# Nanobody design against a GIPC GH2 domain-containing protein

Target, a GIPC GH2 domain-containing protein from Muroidea (possibly a single domain): MHYLVILSLKPSEAKAKAIEKVDDLLELYMGIRDIDLATTMFEAGKDKRNPDEFAVALDETLGDFAFPDEFVFDVWGAIGDAKQGR

Starting nanobody, numbered sequentially like the target: DVQLVESGGGSVQAGGSLRLSCAASGKISDKYAMGWFRQAPGKEREGVAAGFFSIDRTYYADSVKGRFTVSLDNAENTVYLQMNSLKPEDTALYYCAAAENLRAFWKDPDEVDYWGQGTQVTVSS

Co-folded model of the target and the binder:
Amino acid sequence: MHYLVILSLKPSEAKAKAIEKVDDLLELYMGIRDIDLATTMFEAGKDKRNPDEFAVALDETLGDFAFPDEFVFDVWGAIGDAKQGR
Amino acid sequence: DVQLVESGGGSVQAGGSLRLSCAASGKISDKYAMGWFRQAPGKEREGVAAGFFSIDRTYYADSVKGRFTVSLDNAENTVYLQMNSLKPEDTALYYCAAAENLRAFWKDPDEVDYWGQGTQVTVSS
Repeated sequence: MHYLVILSLKPSEAKAKAIEKVDDLLELYMGIRDIDLATTMFEAGKDKRNPDEFAVALDETLGDFAFPDEFVFDVWGAIGDAKQGR
Repeated sequence: DVQLVESGGGSVQAGGSLRLSCAASGKISDKYAMGWFRQAPGKEREGVAAGFFSIDRTYYADSVKGRFTVSLDNAENTVYLQMNSLKPEDTALYYCAAAENLRAFWKDPDEVDYWGQGTQVTVSS
């Protein structure tokens, strides 16, 4: 019988990795580094079901902060990875 | 419809301080980032400091972090740049700017919606 060893991060490690990735995306797309903003974005999206709900949550949390669609989708991906321990 | 007017520039010795002001003649929407660019002779205009004050976030070029502070006085509709520990390399024409997207300050200045006319800062050795 073969066991697959699934390498999963602890929830706190997955969250920290995702927040660091969001901060990397802020720099790539917006030219800023802001770990507190990255944390706010992660918290706004961690309980959302899809990227459209995430985009609405960002608007409600940060106001009309004109984020590019590509950035929003990439951040959503980083949050999704954290939810799955990646 | 917004006009931005800078003031407070001048000459100062290295190590000195200056405070620049940017008065807006119209209402600036809460969705606008406000901040400062600078341009030295023969160089491209570069972002220096910007704030998205509706969420109390400010951002700085690496070359000015810890020395410059951008702030907003809502009552006076005025953005400030406090410049401390000034260096000769800070010599430039300083411009106030407003944009709906922070990337305007750091990635794409063509996204700036409103520019001031500039105020000169000269830092001598």

All structures and effects on binding described here are predicted by computation, and none has been measured.

Trial 1. L102G/R103S changes CDR3, where L102 packs against target I32 and F65, and R103 lies against target M30 and hydrogen-bonds to the Y29 backbone. The predicted effect is strongly negative, and the starting design remains the incumbent. No reliable binding pose emerges, probably because such small residues cannot fill the space left behind.

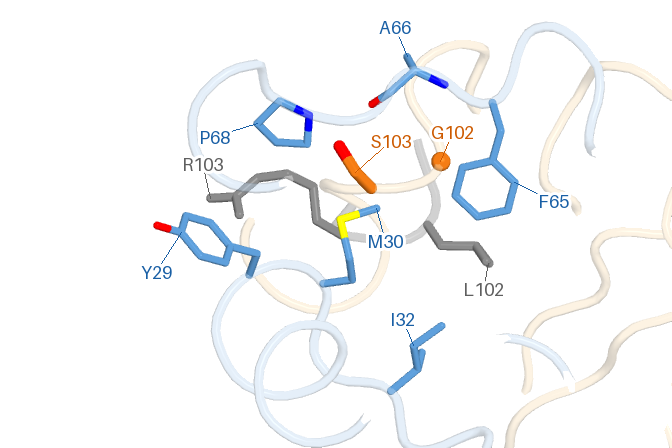
L102G/R103S overlaid on the incumbent's pose near target Y29, M30, I32 and F65, with old side chains gray, new ones orange and target residues blue. Throughout, dashed lines are the polar contacts of just the one model drawn; a bond that most other predictions lack is treated as absent in the text.

Trial 2. I55G/L102R replaces I55 in CDR2, which contacts target L62 and F65, and L102, which contacts target I32 and F65. This is expected to hurt badly, and the nanobody cannot be placed with confidence. Glycine removes a nonpolar side chain while arginine brings charge to a nonpolar patch, so either could be responsible.

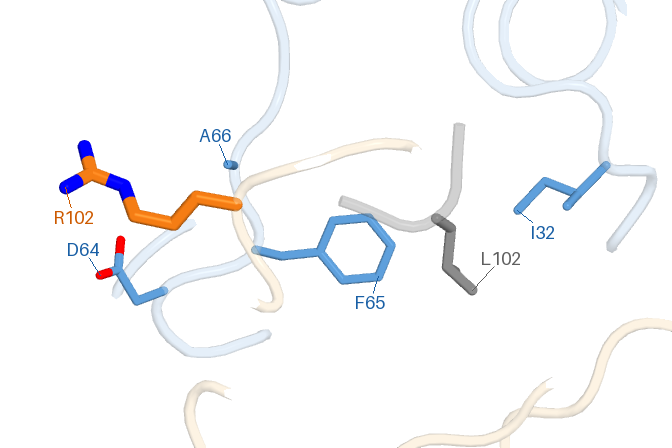
L102R overlaid on the incumbent's pose near target I32 and F65.

Trial 3. I55Q/E100R alters I55, resting on target L62 and F65, and E100 in CDR3, which grazes target A66. The predicted effect is positive, and the variant becomes the incumbent. Q55 keeps the F65 contact and hydrogen-bonds to the target's T61 backbone, while R100 just reaches target D64. The added bond may help, as may a positive charge near an acidic surface.

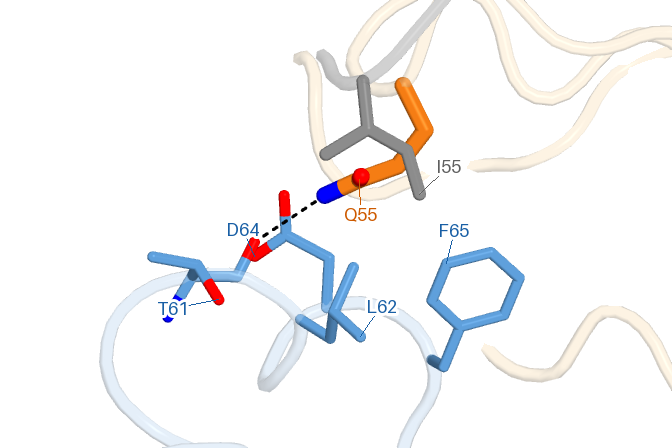
I55Q with target T61, L62, D64 and F65.

Trial 4. Y59S/L102F replaces L102, against target I32 and F65, and Y59 in CDR2, which packs on target I32 and D34 and hydrogen-bonds to the latter. A large loss is predicted, with no dependable pose. Serine is probably too short to stand in for tyrosine, and phenylalanine may crowd the leucine's site.

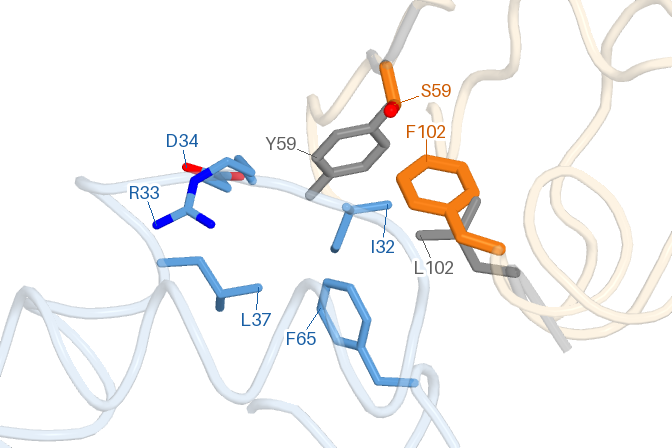
Y59S/L102F overlaid on the incumbent's pose near target I32, D34 and F65.

Trial 5. R103V/W106Y changes CDR3 at R103, which meets target Y29 and M30, and W106, which covers target G31 and I32. The pair is expected to hurt severely, and the binding mode becomes uncertain. Valine cannot donate a side-chain hydrogen bond to the Y29 backbone, though the smaller ring at 106 may also matter.

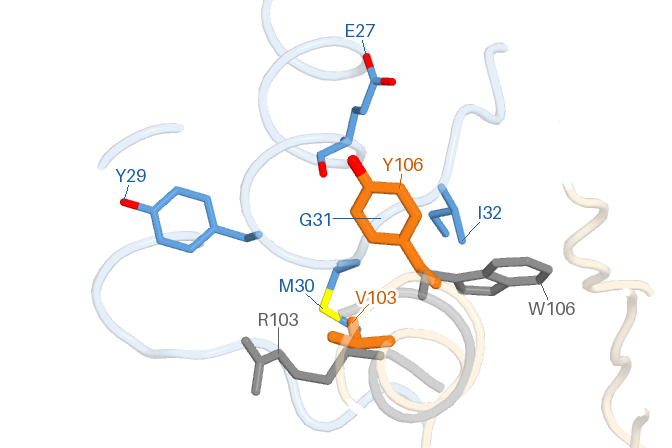
R103V/W106Y overlaid on the incumbent's pose near target Y29, M30, G31 and I32.

Trial 6. Q55L/L102V replaces Q55, which bonds to the target's T61 backbone and touches F65, and L102, on target I32 and F65. The predicted effect is negative. Both new residues keep the nonpolar contacts, but the T61 bond disappears, as does one between nanobody S54 and target D64. Those polar losses are a plausible cause, although valine may also fit less snugly.

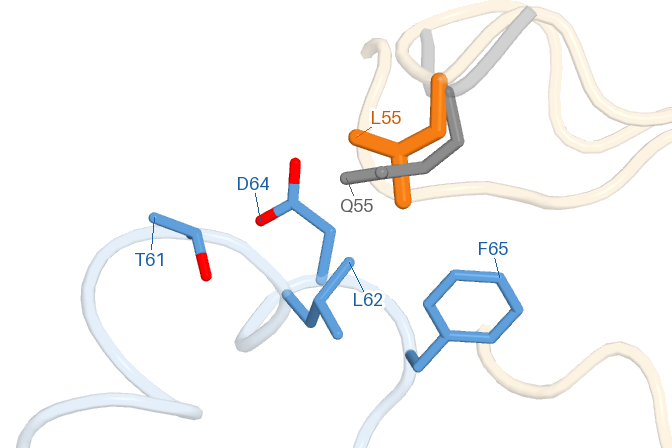
Q55L with target T61, L62, D64 and F65.

Trial 7. F52L/Y59K changes CDR2 at F52, which packs against target D64 and F65, and Y59, which meets target I32 and D34. Predicted binding suffers greatly, and no trustworthy pose is found. Lysine could in principle pair with D34, but it lacks a ring to cover I32; the part played by L52 is unresolved.

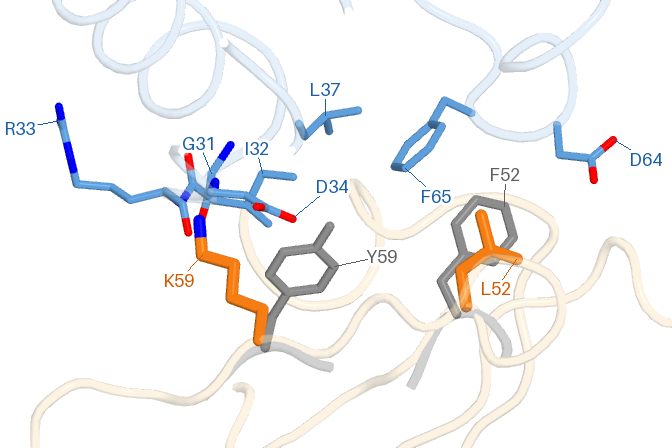
F52L/Y59K overlaid on the incumbent's pose near target I32, D34, D64 and F65.

Trial 8. K31P/R100W replaces K31 in CDR1 and R100 in CDR3, each only brushing target D64. The predicted effect is strongly negative. The new residues still brush D64, while nanobody Q55 loses its packing on target F65. These contacts hardly explain so large a drop; removing positive charge near D64, or reshaping CDR1 with proline, might.

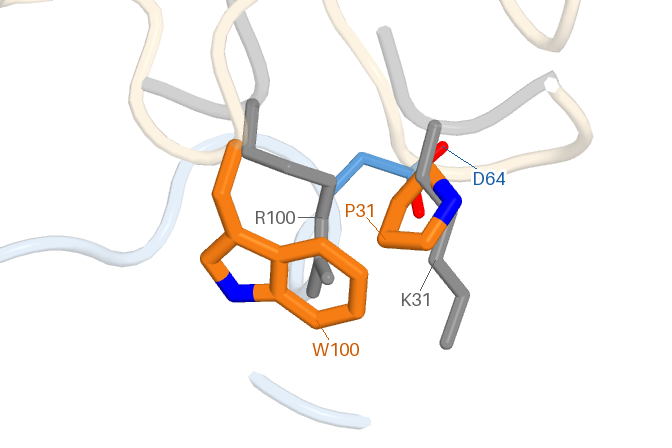
K31P/R100W with target D64.

Trial 9. R57K/Y59F alters R57 in CDR2, which forms a salt bridge with target D34 and touches L37, and Y59, which meets target I32 and hydrogen-bonds to D34. Together they are expected to hurt considerably. K57 keeps the arginine's contacts. F59 still packs and also reaches target F65, but has no hydroxyl to bond with D34, and nanobody Q55 slips off F65. The missing hydroxyl is the likeliest cause.

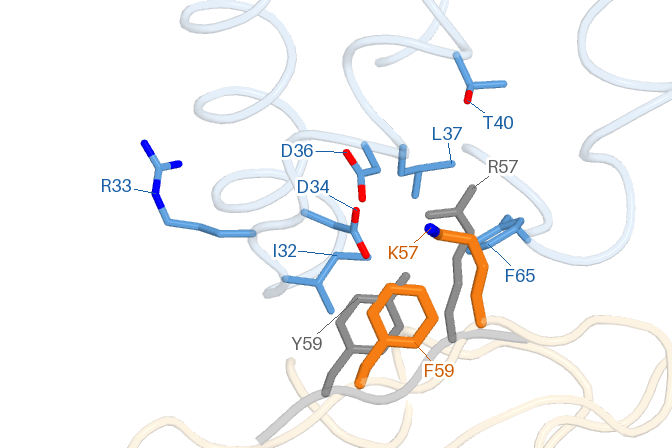
R57K/Y59F with target I32, D34, L37 and F65.

Trial 10. D30S/F52I replaces D30 in CDR1, which has no stable target contact, and F52, against target D64 and F65. The pair is expected to help and is carried forward as the incumbent. I52 packs on the same residues, and S30 lightly touches D64. The contacts say little about why, but isoleucine may fit better, or losing an acid may ease repulsion from D64.

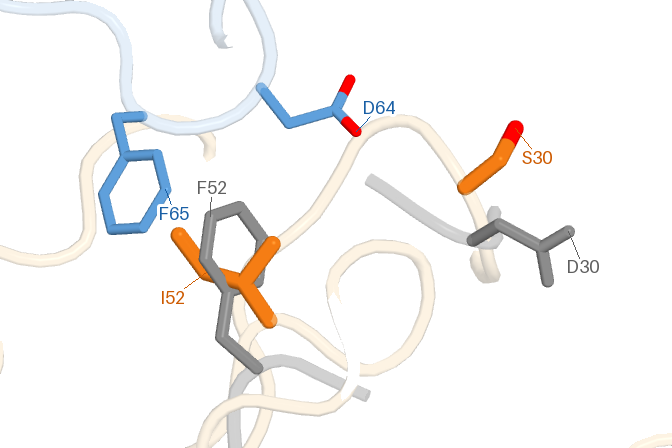
D30S/F52I with target D64 and F65.

Trial 11. I52T/S54G changes I52, on target D64 and F65, and S54 in CDR2, which hydrogen-bonds to D64. Here the predicted effect is negative. T52 keeps the packing, G54 and Q55 bond to D64 through their backbones, and Q55 reaches target L62, but nanobody K107 loses its bond to the target's E27 backbone. The gains may not offset that loss, a more polar residue against F65 and a floppier loop.

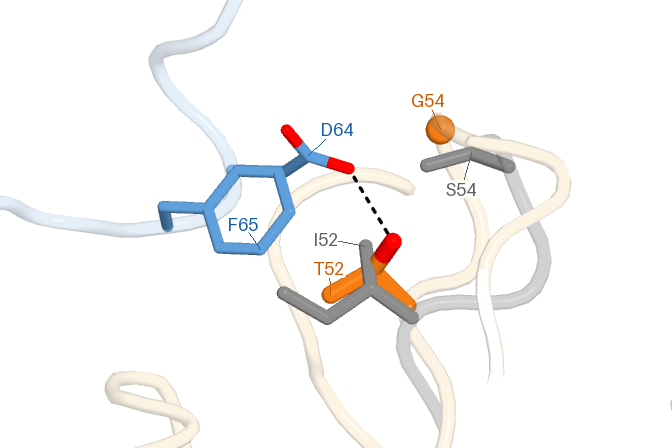
I52T/S54G with target D64 and F65.

Trial 12. S30D/W106F replaces S30, barely in reach of target D64, and W106, which in the incumbent rests on target G31. The predicted effect is about neutral, and the incumbent stays. D30 grazes D64, F106 covers target G31 and I32, and nanobody K107 trades its bond to target E27 for packing on L28. Unless the replacements cancel out, a smaller ring is tolerated at 106, and F52I probably mattered more than D30S in trial 10.

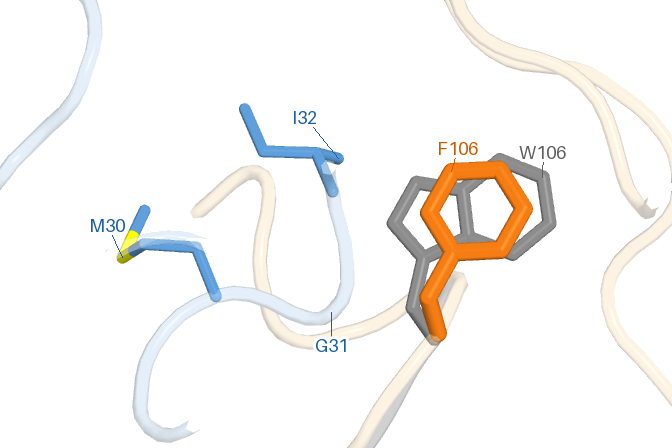
W106F with target M30, G31 and I32.

Trial 13. R57K/A104G alters R57, now salt-bridged to target D34 and touching L37 and F65, and A104 in CDR3, which makes no lasting target contact. The predicted effect is positive, making this the incumbent. K57 retains the salt bridge and the F65 contact. G104 stays clear of the target, but nanobody N101 and K107 gain packing on target M30 and L28, respectively. Glycine may let CDR3 settle closer, though its effect is not isolated. The tolerance of K57 here also points to Y59F as the problem in trial 9.

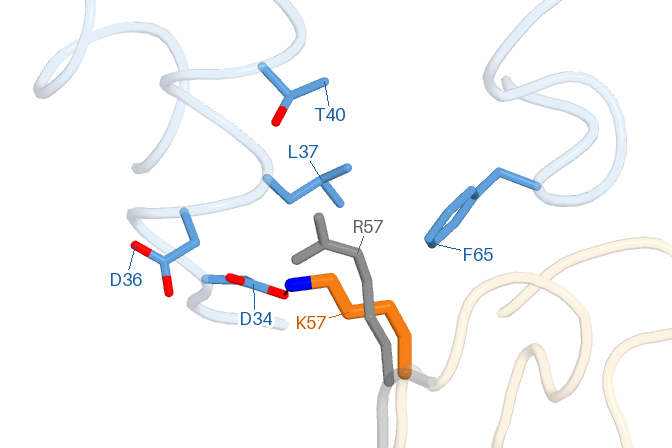
R57K with target D34, L37 and F65.

Trial 14. L102K/R103Y replaces L102, on target I32 and F65, and R103, at target Y29 and M30. This is expected to hurt greatly, and no convincing pose results. Lysine would likely bury a charge, and tyrosine may be unable to reproduce arginine's bond to the Y29 backbone.

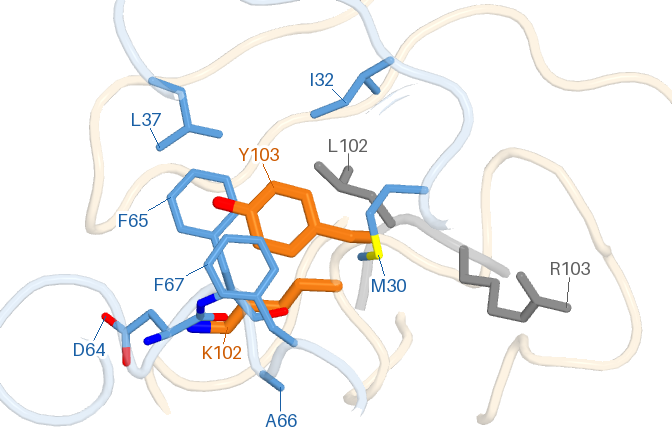
L102K/R103Y overlaid on the incumbent's pose near target M30, I32 and F65.

Trial 15. S54T/Y59W changes S54, hydrogen-bonded to target D64, and Y59, which packs on target I32 and bonds to D34. The predicted effect is sharply negative, leaving the pose unresolved. Both new residues are bulkier and may crowd their sites, and tryptophan lacks the tyrosine hydroxyl.

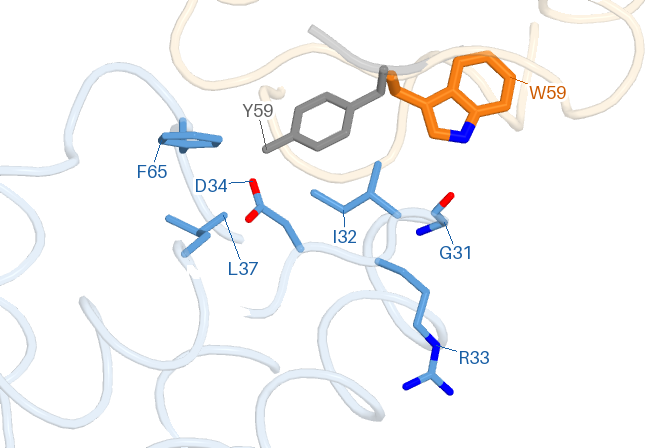
Y59W overlaid on the incumbent's pose near target I32, D34 and F65.

Trial 16. S54L/R100K replaces S54, bonded to target D64, and R100, which skims target D64, F65 and A66. A steep decline is predicted, with no well-defined pose. Lysine preserves the charge, so suspicion falls more on leucine, which is larger than serine and cannot make its side-chain bond to D64.

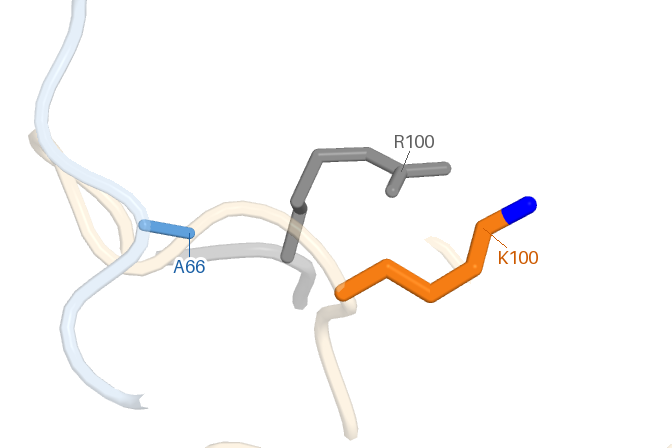
R100K overlaid on the incumbent's pose near target A66.

The best design overall comes from trial 13 and carries D30S/F52I/I55Q/R57K/E100R/A104G. Its interface is modelled with confidence, and it is predicted to bind far better than the start.

Final nanobody: DVQLVESGGGSVQAGGSLRLSCAASGKISSKYAMGWFRQAPGKEREGVAAGIFSQDKTYYADSVKGRFTVSLDNAENTVYLQMNSLKPEDTALYYCAAARNLRGFWKDPDEVDYWGQGTQVTVSS

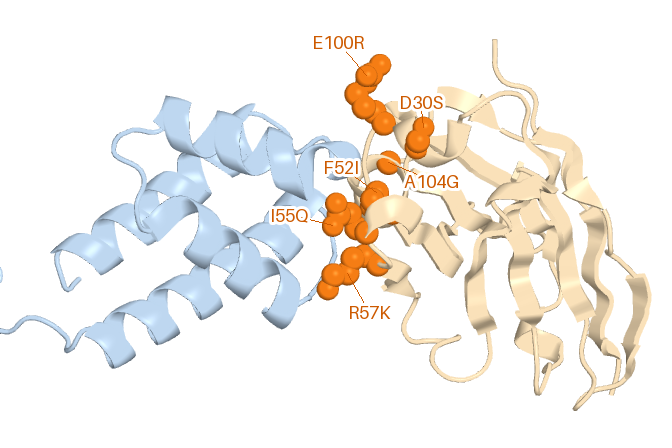
The final complex, with the target pale blue, the nanobody pale orange and side chains that differ from the start as orange spheres.

The predictions favor nonpolar packing on target I32 and F65, surrounded by well-placed polar bonds. Nanobody L102 spans both residues, and I52 adds to the cover on F65. In CDR2, the favored side chains are a small hydroxyl-bearing S54 for target D64, an amide at Q55 for the T61 backbone, and a basic residue at 57 together with Y59 for D34. In CDR3, long basic R103 and K107 bond to the target backbone from E27 to Y29, N101 meets target M30 and the A66 backbone, and tryptophan or phenylalanine at 106 covers target G31 and I32.

Because replacements came in pairs, individual blame remains an inference. Still, every variant that changes nanobody S54, Y59, L102 or R103 is predicted to bind worse. The predictions particularly argue against charge or a large size change at 102, losing the hydroxyl at 59, adding bulk at 54, and giving up the positive charges at 31 and 100 near target D64.